User: The target is an HPt domain-containing protein from Flavobacteriaceae.

Target sequence: MLAILKRELPEEIAIYKEQMRRKDFVIAAQSVHKLKHKISILGLEKSYYIAEEYEDDLKNSNIDLQLSFEDILKLLNQFVIEI

Starting minibinder: NIADILKKVLKEIEEEIDEDREAFNSKGGGSDRVNVIYLLMGELLGWFYRKEKKIEKDEDLSEEEKDKKFERLERKLISIYKAFLSLLKEALKQ

Predicted complex (target, then binder):
């Protein structure tokens, strides 16, 4: 489980960031859904609800939580490297 | 022991939050981004606390084995705390 998380997280983050660069927000919401599942596996309940709100916002082209979500991803990536 | 270290780290974070919020307010800014970073760090500290408790309760580990696991856990927490501070500083540049 942890080894799979360590392999997949950097790739899924990169896919998400490219989708956001292209402003493909509905597709980016699908990537946030997958990332949300990884947050849930790690037991990070409050971060999960932020990701869930962001996923729904993206379906309406609302990027108000983009910087917050990307901060979650940066710290999450470091956390996964360490554990 | 790691529980005492985690309590000290949590207290230091709370004090830095209070200081940063006051400086933030004097510049006319506070943001949801800063709140998200603190919430996530609190959840990660919770994860480390639960891991520490599992190690404490593991009857298959000697005290020496527990001490080594606690030391590794502490080094990991320090590394993550440094990443947290970096993100906090970036968020405050807004």
């Amino acid at each position: 489980m942890l080894a799979i998380l360590k392999r997949e997280l950097p790739e899924e983050i990169a896919i998400y960031k490219e989708q956001m660069r292209r402003k493909d927000f509905v597709i980016a919401a699908q990537s946030v859904h997958k990332l949300k599942h990884k947050i849930s596996i790690l037991g990070l309940e409050k971060s999960y609800y932020i990701a869930e709100e962001y996923e729904d916002d993206l379906k309406n082209s609302n990027i108000d939580l983009q910087l917050s979500f990307e901060d979650i991803l940066k710290l999450l990536n470091q956390f996964v490297i360490e554990i | 022991n790691i529980a005492d270290i985690l309590k000290k780290v949590l207290k230091e974070i709370e004090e830095e939050i209070d200081e940063d919020r006051e400086a933030f307010n004097s510049k006319g800014g506070g943001s949801d981004r800063v709140n998200v970073i603190y919430l996530l760090m609190g959840e990660l500290l919770g994860w480390f606390y639960r891991k520490e408790k599992k190690i404490e309760k593991d009857e298959d580990l000697s005290e020496e084995e527990k001490d080594k696991k606690f030391e590794r856990l502490e080094r990991k927490l320090i590394s993550i705390y440094k990443a947290f501070l970096s993100l906090l500083k970036e968020a405050l540049k807004q």

Advisor: Every structure and binding effect discussed here is a computer prediction, not a measurement.

User: The first design is Lys76Ala, at a site in the binder's helix 3 that rests against target Glu82. True or false: it no longer binds as well as the starting design.

Advisor: False; it is predicted to bind better, and becomes the working design. Ala76 still touches Glu82, while binder Leu39 now reaches target Lys46 and binder Phe48 reaches target Ile83. A short side chain may let the surfaces settle closer together.

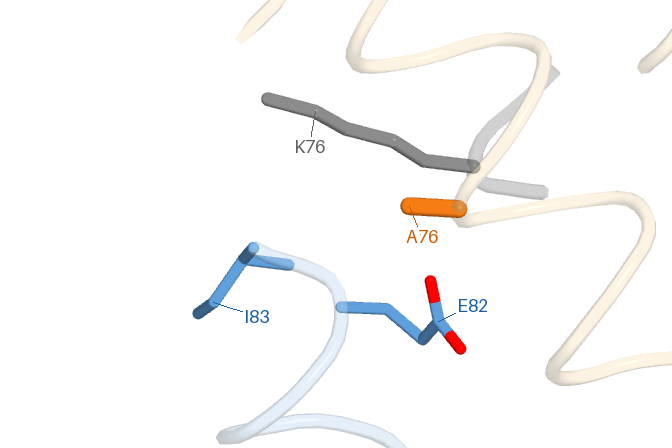
Lys76Ala beside target Glu82 and Ile83, with the old side chain gray, the new one orange and target residues blue. Each close-up shows one of several predicted models, with close polar atoms joined by dashes; the text counts only contacts that most of the models share.

User: In helix 2, binder Glu43 hydrogen-bonds to target Ser47 and the backbone of Glu45, Lys46 and Ser47, while binder Phe48 lies against target Phe79 and Ile83. Does Glu43Arg/Phe48Asp impair binding?

Advisor: Yes, predicted binding is severely impaired, and no reliable complex emerges. Arginine is poorly suited to backbone NH groups, and aspartate puts a charge against a hydrophobic patch, so either could be responsible.

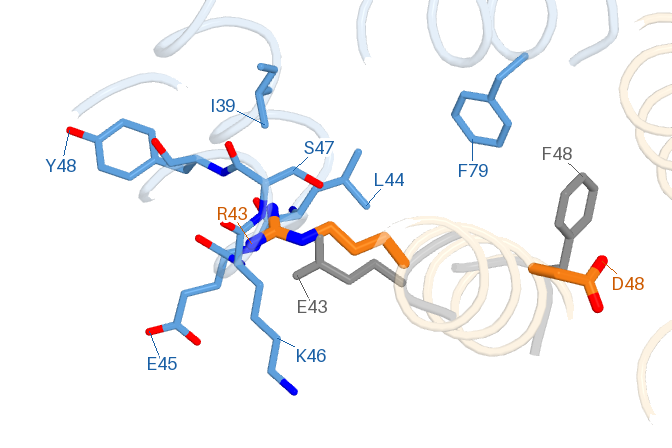
Glu43Arg/Phe48Asp laid onto the earlier pose, near target Glu45, Lys46, Ser47 and Phe79.

User: Binder Trp47, in helix 2, covers target Phe79 and Ile83. Judge the Trp47Val variant: does binding drop?

Advisor: Yes, it is predicted to drop. Valine keeps Phe79 but loses Ile83, probably because it is too small to span the patch.

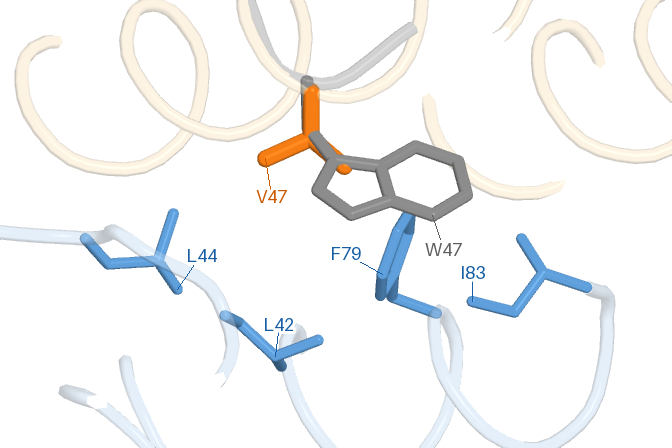
Trp47Val with target Leu42, Leu44, Phe79 and Ile83.

User: In helix 3, binder Ser79 hydrogen-bonds to target Gln78 and Glu82, and binder Ile80 touches both, plus target Phe79. Would you expect Ser79Arg/Ile80Thr to help the binder engage?

Advisor: Yes, the prediction is that it helps, and both mutations join the working design. Arg79 forms a salt bridge with target Glu82, Thr80 keeps only target Phe79, and binder Ala76 gains target Ile83. The charge pair is a plausible reason, though neither mutation is tested alone.

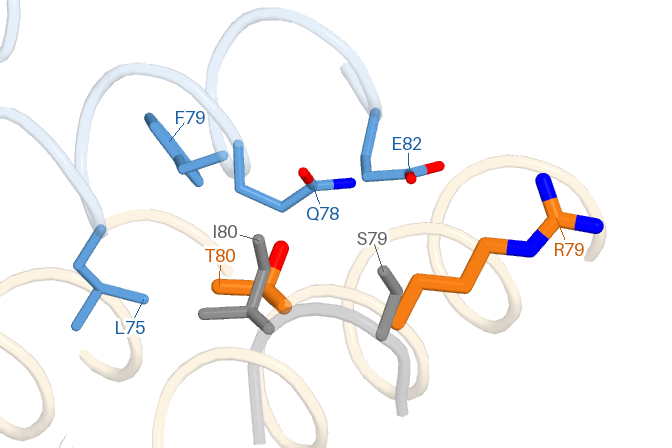
Ser79Arg/Ile80Thr with target Leu75, Gln78, Phe79 and Glu82.

User: Binder Glu43 bonds to the target backbone from Glu45 to Ser47, and binder Ala76 meets target Glu82 and Ile83. Does Glu43Gln/Ala76Met weaken or strengthen the association?

Advisor: It greatly weakens the computed association. Gln43 keeps a hydrogen bond to target Ser47 but none to the backbone. Met76 has the same partners as alanine, yet binder Phe48, Thr80 and Phe84 lose hydrophobic contacts. Its bulk may prop the surfaces apart, but the two effects cannot be separated here.

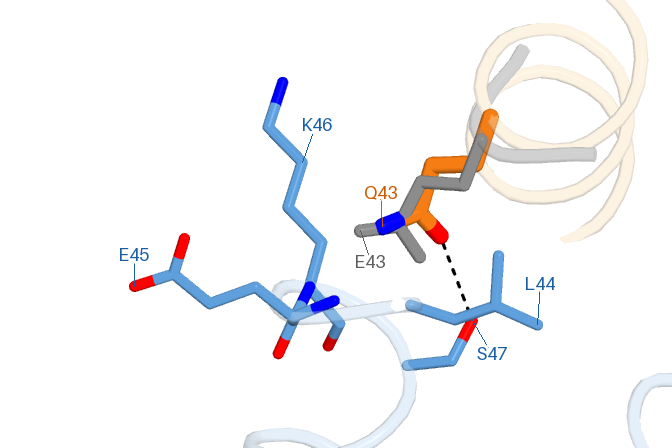
Glu43Gln with target Leu44, Glu45, Lys46 and Ser47.

User: Glu43Asp shortens that same backbone-binding side chain. True or false: the binder no longer binds as well as the working design.

Advisor: False; predicted binding is about the same, and the working design keeps Glu43. Aspartate holds target Lys46 and Ser47 but loses the bond to Glu45, while binder Arg50 gains bonds to the backbone of target Leu42 and Gly43. Either acid seems to suit this site, the start of a target helix, where backbone NH groups are typically exposed.

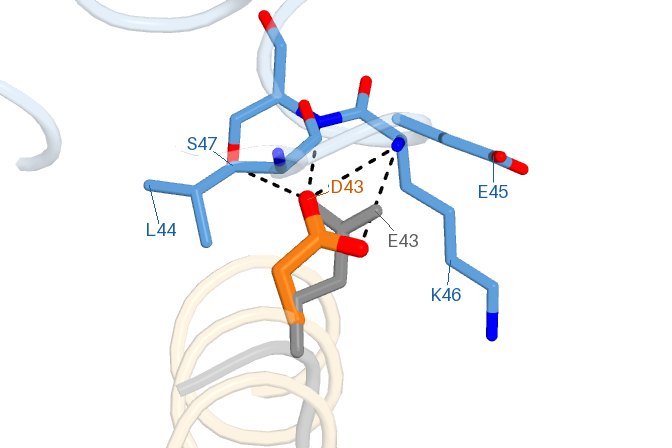
Glu43Asp with target Leu44, Glu45, Lys46 and Ser47.

User: Trp47Met replaces the binder's ring over target Phe79 and Ile83 with a flexible chain. Does it impair binding?

Advisor: Yes, modelled binding suffers badly. Methionine touches target Leu42, Leu44 and Phe79, but both it and binder Ala76 lose target Ile83. Hydrophobicity alone appears insufficient, although the contacts do not explain why the penalty is so large.

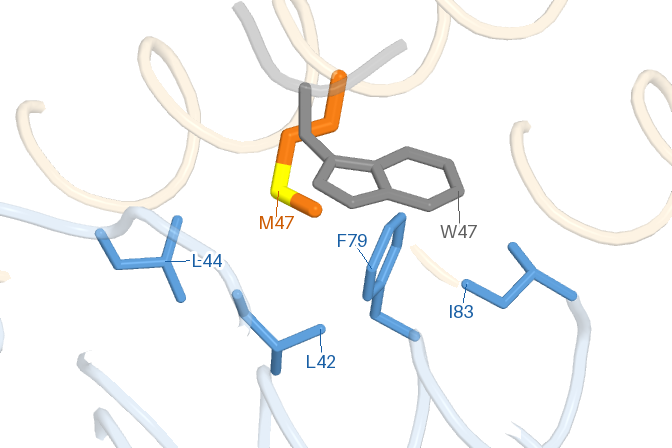
Trp47Met with target Leu42, Leu44, Phe79 and Ile83.

User: Binder Leu87, in helix 3, leans on target Asp71 and Lys74. Judge Leu87Asp: does binding drop?

Advisor: Yes, it drops steeply in the prediction. Asp87 makes a salt bridge with target Lys74 and touches Leu75, but binder Leu44 loses its hold on that leucine. The bridge probably cannot repay the cost of placing a charge beside hydrophobic surface and near target Asp71.

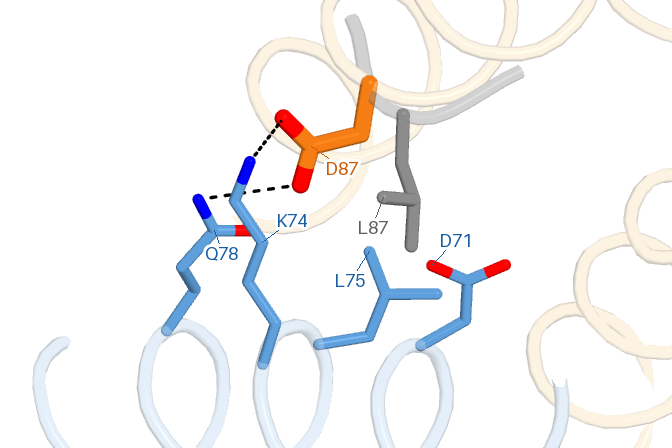
Leu87Asp with target Asp71, Lys74, Leu75 and Gln78.

User: Along binder helix 2, Arg33 forms a salt bridge with target Asp71, Met41 grazes target Leu75, and Leu44 nestles among target Leu44, Leu75 and Phe79. Would you expect Arg33Ile/Met41Phe/Leu44Trp to help?

Advisor: No, it is expected to hinder engagement severely, and the binder cannot be placed with confidence. Isoleucine cannot make the salt bridge, and the larger rings may overcrowd the interface.

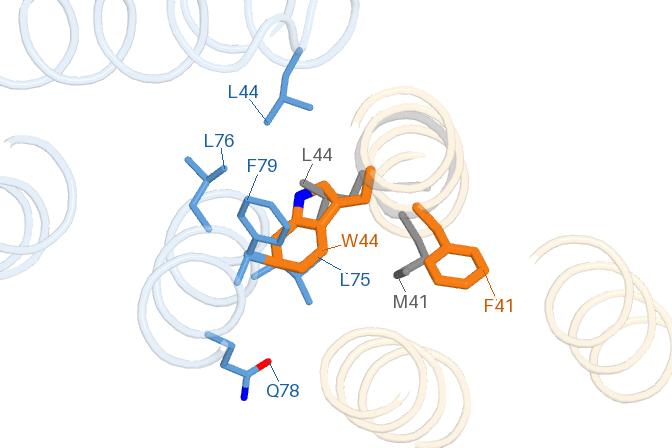
Met41Phe/Leu44Trp with target Leu44, Leu75, Leu76, Gln78 and Phe79.

User: Binder Val36 sits against target Ile50, Ser68 and Ile72, binder Arg50 skims target Leu42 and Gly43, and binder Ala76 meets target Glu82 and Ile83. Does Val36Gln/Arg50Thr/Ala76Asn weaken or strengthen the association?

Advisor: It weakens it, as modelled. Gln36 hydrogen-bonds to target Ser68 and Asn76 to the backbone of target Phe79, but they give up Ile72 and Ile83, respectively. Thr50 makes no lasting contact. The new polar bonds may not compensate for the lost hydrophobic packing.

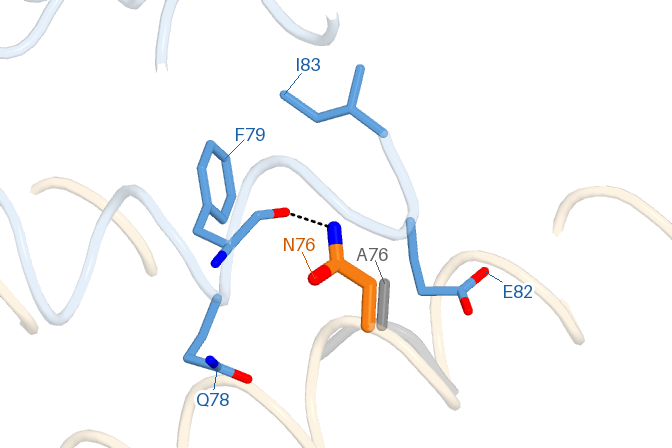
Ala76Asn with target Gln78, Phe79, Glu82 and Ile83.

User: In binder helix 2, Asp32 brushes target Ser68, Leu39 touches target Lys46, and Glu43 bonds to the start of the target helix. True or false: with Asp32Gln/Leu39Asn/Glu43Gln, binding falls short of the working design's.

Advisor: False; predicted binding improves, and all three mutations are carried forward. Gln32 and Asn39 keep the old partners, while Gln43 loses the hydrogen bonds and touches only target Leu44. These contacts do not explain the gain, but they suggest that those bonds are dispensable in this setting.

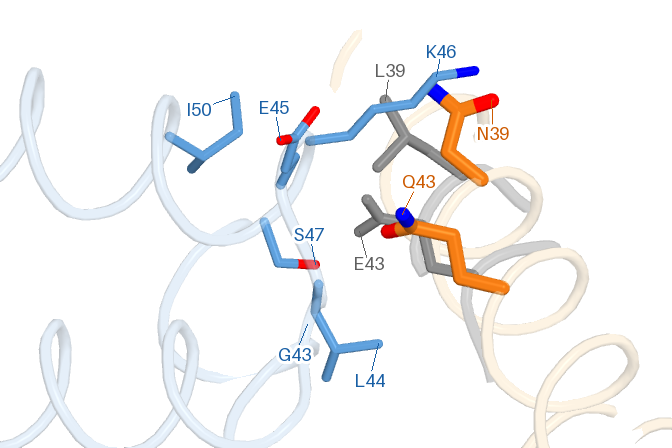
Leu39Asn/Glu43Gln with target Leu44, Glu45, Lys46, Ser47 and Ile50.

User: Binder Arg33 pairs with target Asp71, binder Gln43 touches target Leu44, and the binder's own Leu44 sits in the patch around target Leu75 and Phe79. Does Arg33His/Gln43Tyr/Leu44Tyr impair binding?

Advisor: Yes, predicted binding is far poorer, with no dependable bound arrangement. Histidine is shorter than arginine and mostly uncharged, and the tyrosines may be too bulky, but no single mutation can be blamed.

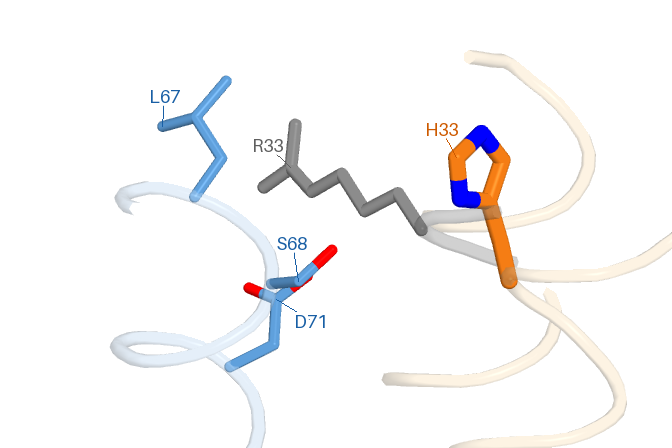
Arg33His laid onto the earlier pose, near target Leu67, Ser68 and Asp71.

User: Trp47Phe puts a smaller ring where the binder covers target Phe79 and Ile83. Judge this variant: does binding drop?

Advisor: No, computed binding holds about steady, and Trp47 stays in the working design. Phenylalanine keeps both contacts. Taken with valine and methionine, this suggests that an aromatic ring spanning both target residues is what matters.

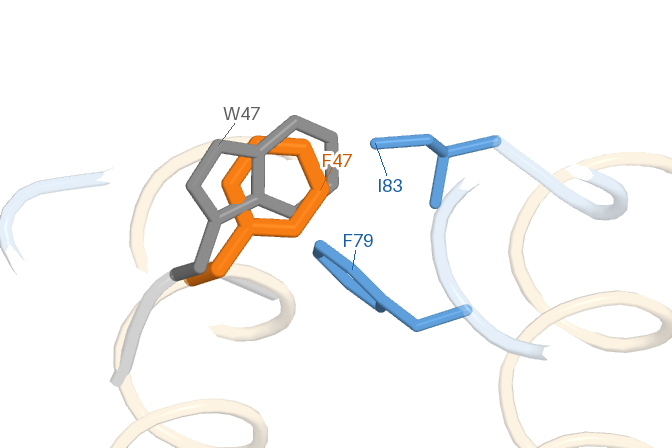
Trp47Phe with target Phe79 and Ile83.

User: Binder Thr80 touches only target Phe79. Would you expect Thr80Met to help engagement?

Advisor: No, it is predicted to hinder it greatly. Methionine adds target Gln78 and Glu82, but binder Phe48 loses target Ile83 and binder Phe84 loses target Leu75. A long side chain here may gain local contacts while wedging its neighbors away.

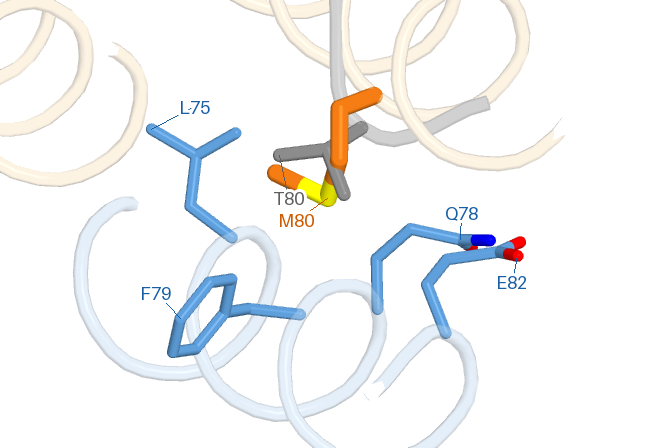
Thr80Met with target Leu75, Gln78, Phe79 and Glu82.

User: On the binder, Val36 meets target Ile50, Ser68 and Ile72, Ile37 touches target Asp71, and Ala83 faces target Gln78. Does Val36Ile/Ile37Arg/Ala83Gln weaken or strengthen the association?

Advisor: It sharply weakens the predicted association, leaving the binder's placement uncertain. All three side chains grow, so crowding is plausible, but there are no trustworthy contacts to confirm it.

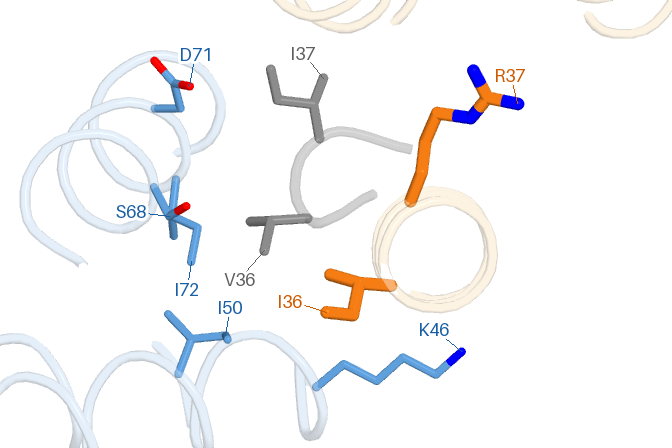
Val36Ile/Ile37Arg laid onto the earlier pose, near target Ile50, Ser68, Asp71 and Ile72.

User: Arg33Lys/Val36Phe/Leu40Ile changes the binder's arginine on target Leu67 and Asp71, that same valine, and its leucine on target Leu44, Ile72 and Leu75. True or false: it no longer binds as well as the working design.

Advisor: True, it is predicted to bind far less well. Lys33 keeps the salt bridge but loses target Leu67, Phe36 adds target Leu65, and Ile40 loses target Leu44. Charge and hydrophobic character are preserved, so side-chain shape is the likely problem.

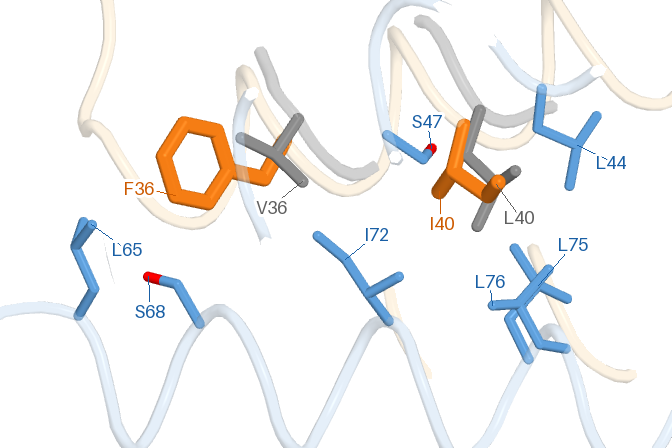
Val36Phe/Leu40Ile with target Leu44, Leu65, Ser68, Ile72 and Leu75.

User: Binder Arg33 pairs with target Asp71, binder Leu44 meets target Leu44, Leu75 and Phe79, and binder Ala83 touches target Gln78. Does Arg33Asp/Leu44Val/Ala83Gln impair binding?

Advisor: Yes, the prediction shows a large loss and no convincing complex. Asp33 may repel target Asp71, valine may leave a gap, and glutamine may crowd its site. Their separate shares are unknown.

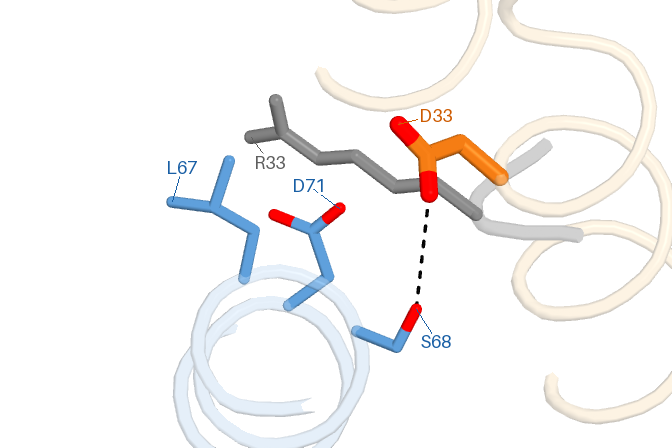
Arg33Asp with target Leu67, Ser68 and Asp71.

User: Binder Gln43 touches only target Leu44. Judge Gln43Asp: does binding drop?

Advisor: No, predicted binding climbs, and the working design takes Asp43. It hydrogen-bonds to target Ser47 and the backbone of Lys46 and Ser47, while binder Trp47 and Arg50 engage target Leu42. Aspartate probably caps the target helix. Earlier it replaced a glutamate that already made such bonds, which may be why it brought no gain then.

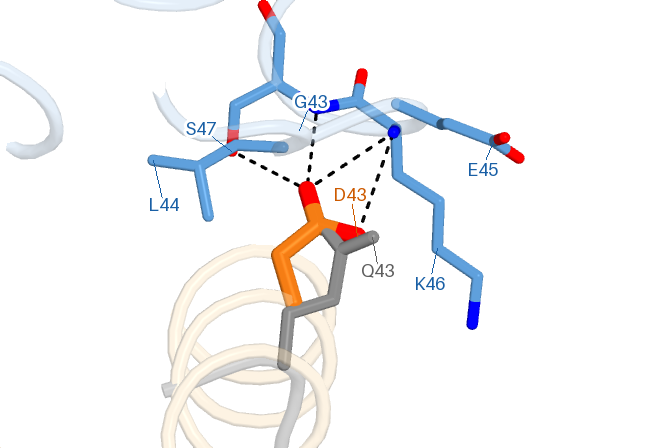
Gln43Asp with target Gly43, Leu44, Glu45, Lys46 and Ser47.

User: Which design is best overall?

Advisor: The one carrying Asp32Gln/Leu39Asn/Glu43Asp/Lys76Ala/Ser79Arg/Ile80Thr. It is predicted to bind far better than the start, with a confidently modelled interface.

Final sequence: NIADILKKVLKEIEEEIDEDREAFNSKGGGSQRVNVIYNLMGDLLGWFYRKEKKIEKDEDLSEEEKDKKFERLERALIRTYKAFLSLLKEALKQ

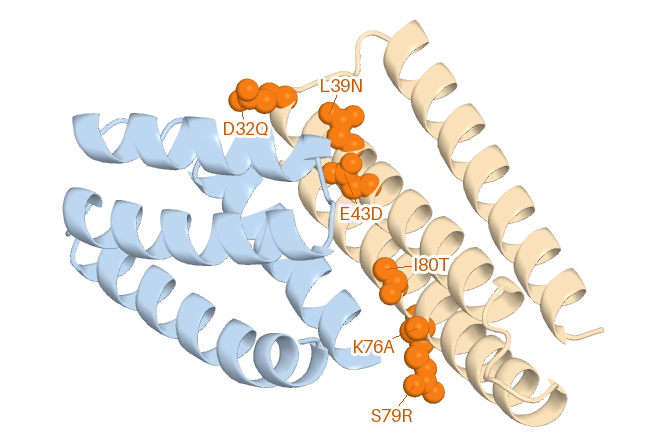
The final complex, with the target pale blue, the binder pale orange and side chains that differ from the start as orange spheres.

User: What does this target want from a binder?

Advisor: The predictions favor a closely fitted hydrophobic center. Binder Val36, Leu40, Leu44, Phe48 and Phe84 cover the surface formed by target Leu44, Ile50, Ile72, Leu75, Phe79 and Ile83. Binder position 47 does best with an aromatic ring, either tryptophan or phenylalanine, and positions 76 and 80 with small residues such as alanine and threonine.

Around that center, the favored binder has Asp43 at the start of the target helix, Arg33 against target Asp71 and Arg79 against target Glu82, though neither arginine is tested alone.

The predictions argue against valine or methionine at binder position 47, methionine at 80, and aspartate in place of Leu87. Designs that alter binder Arg33, Val36, Leu44 or Ala83 also fare poorly, although always with several mutations at once. Above all, avoid buying a new salt bridge or hydrogen bond at the cost of the hydrophobic fit.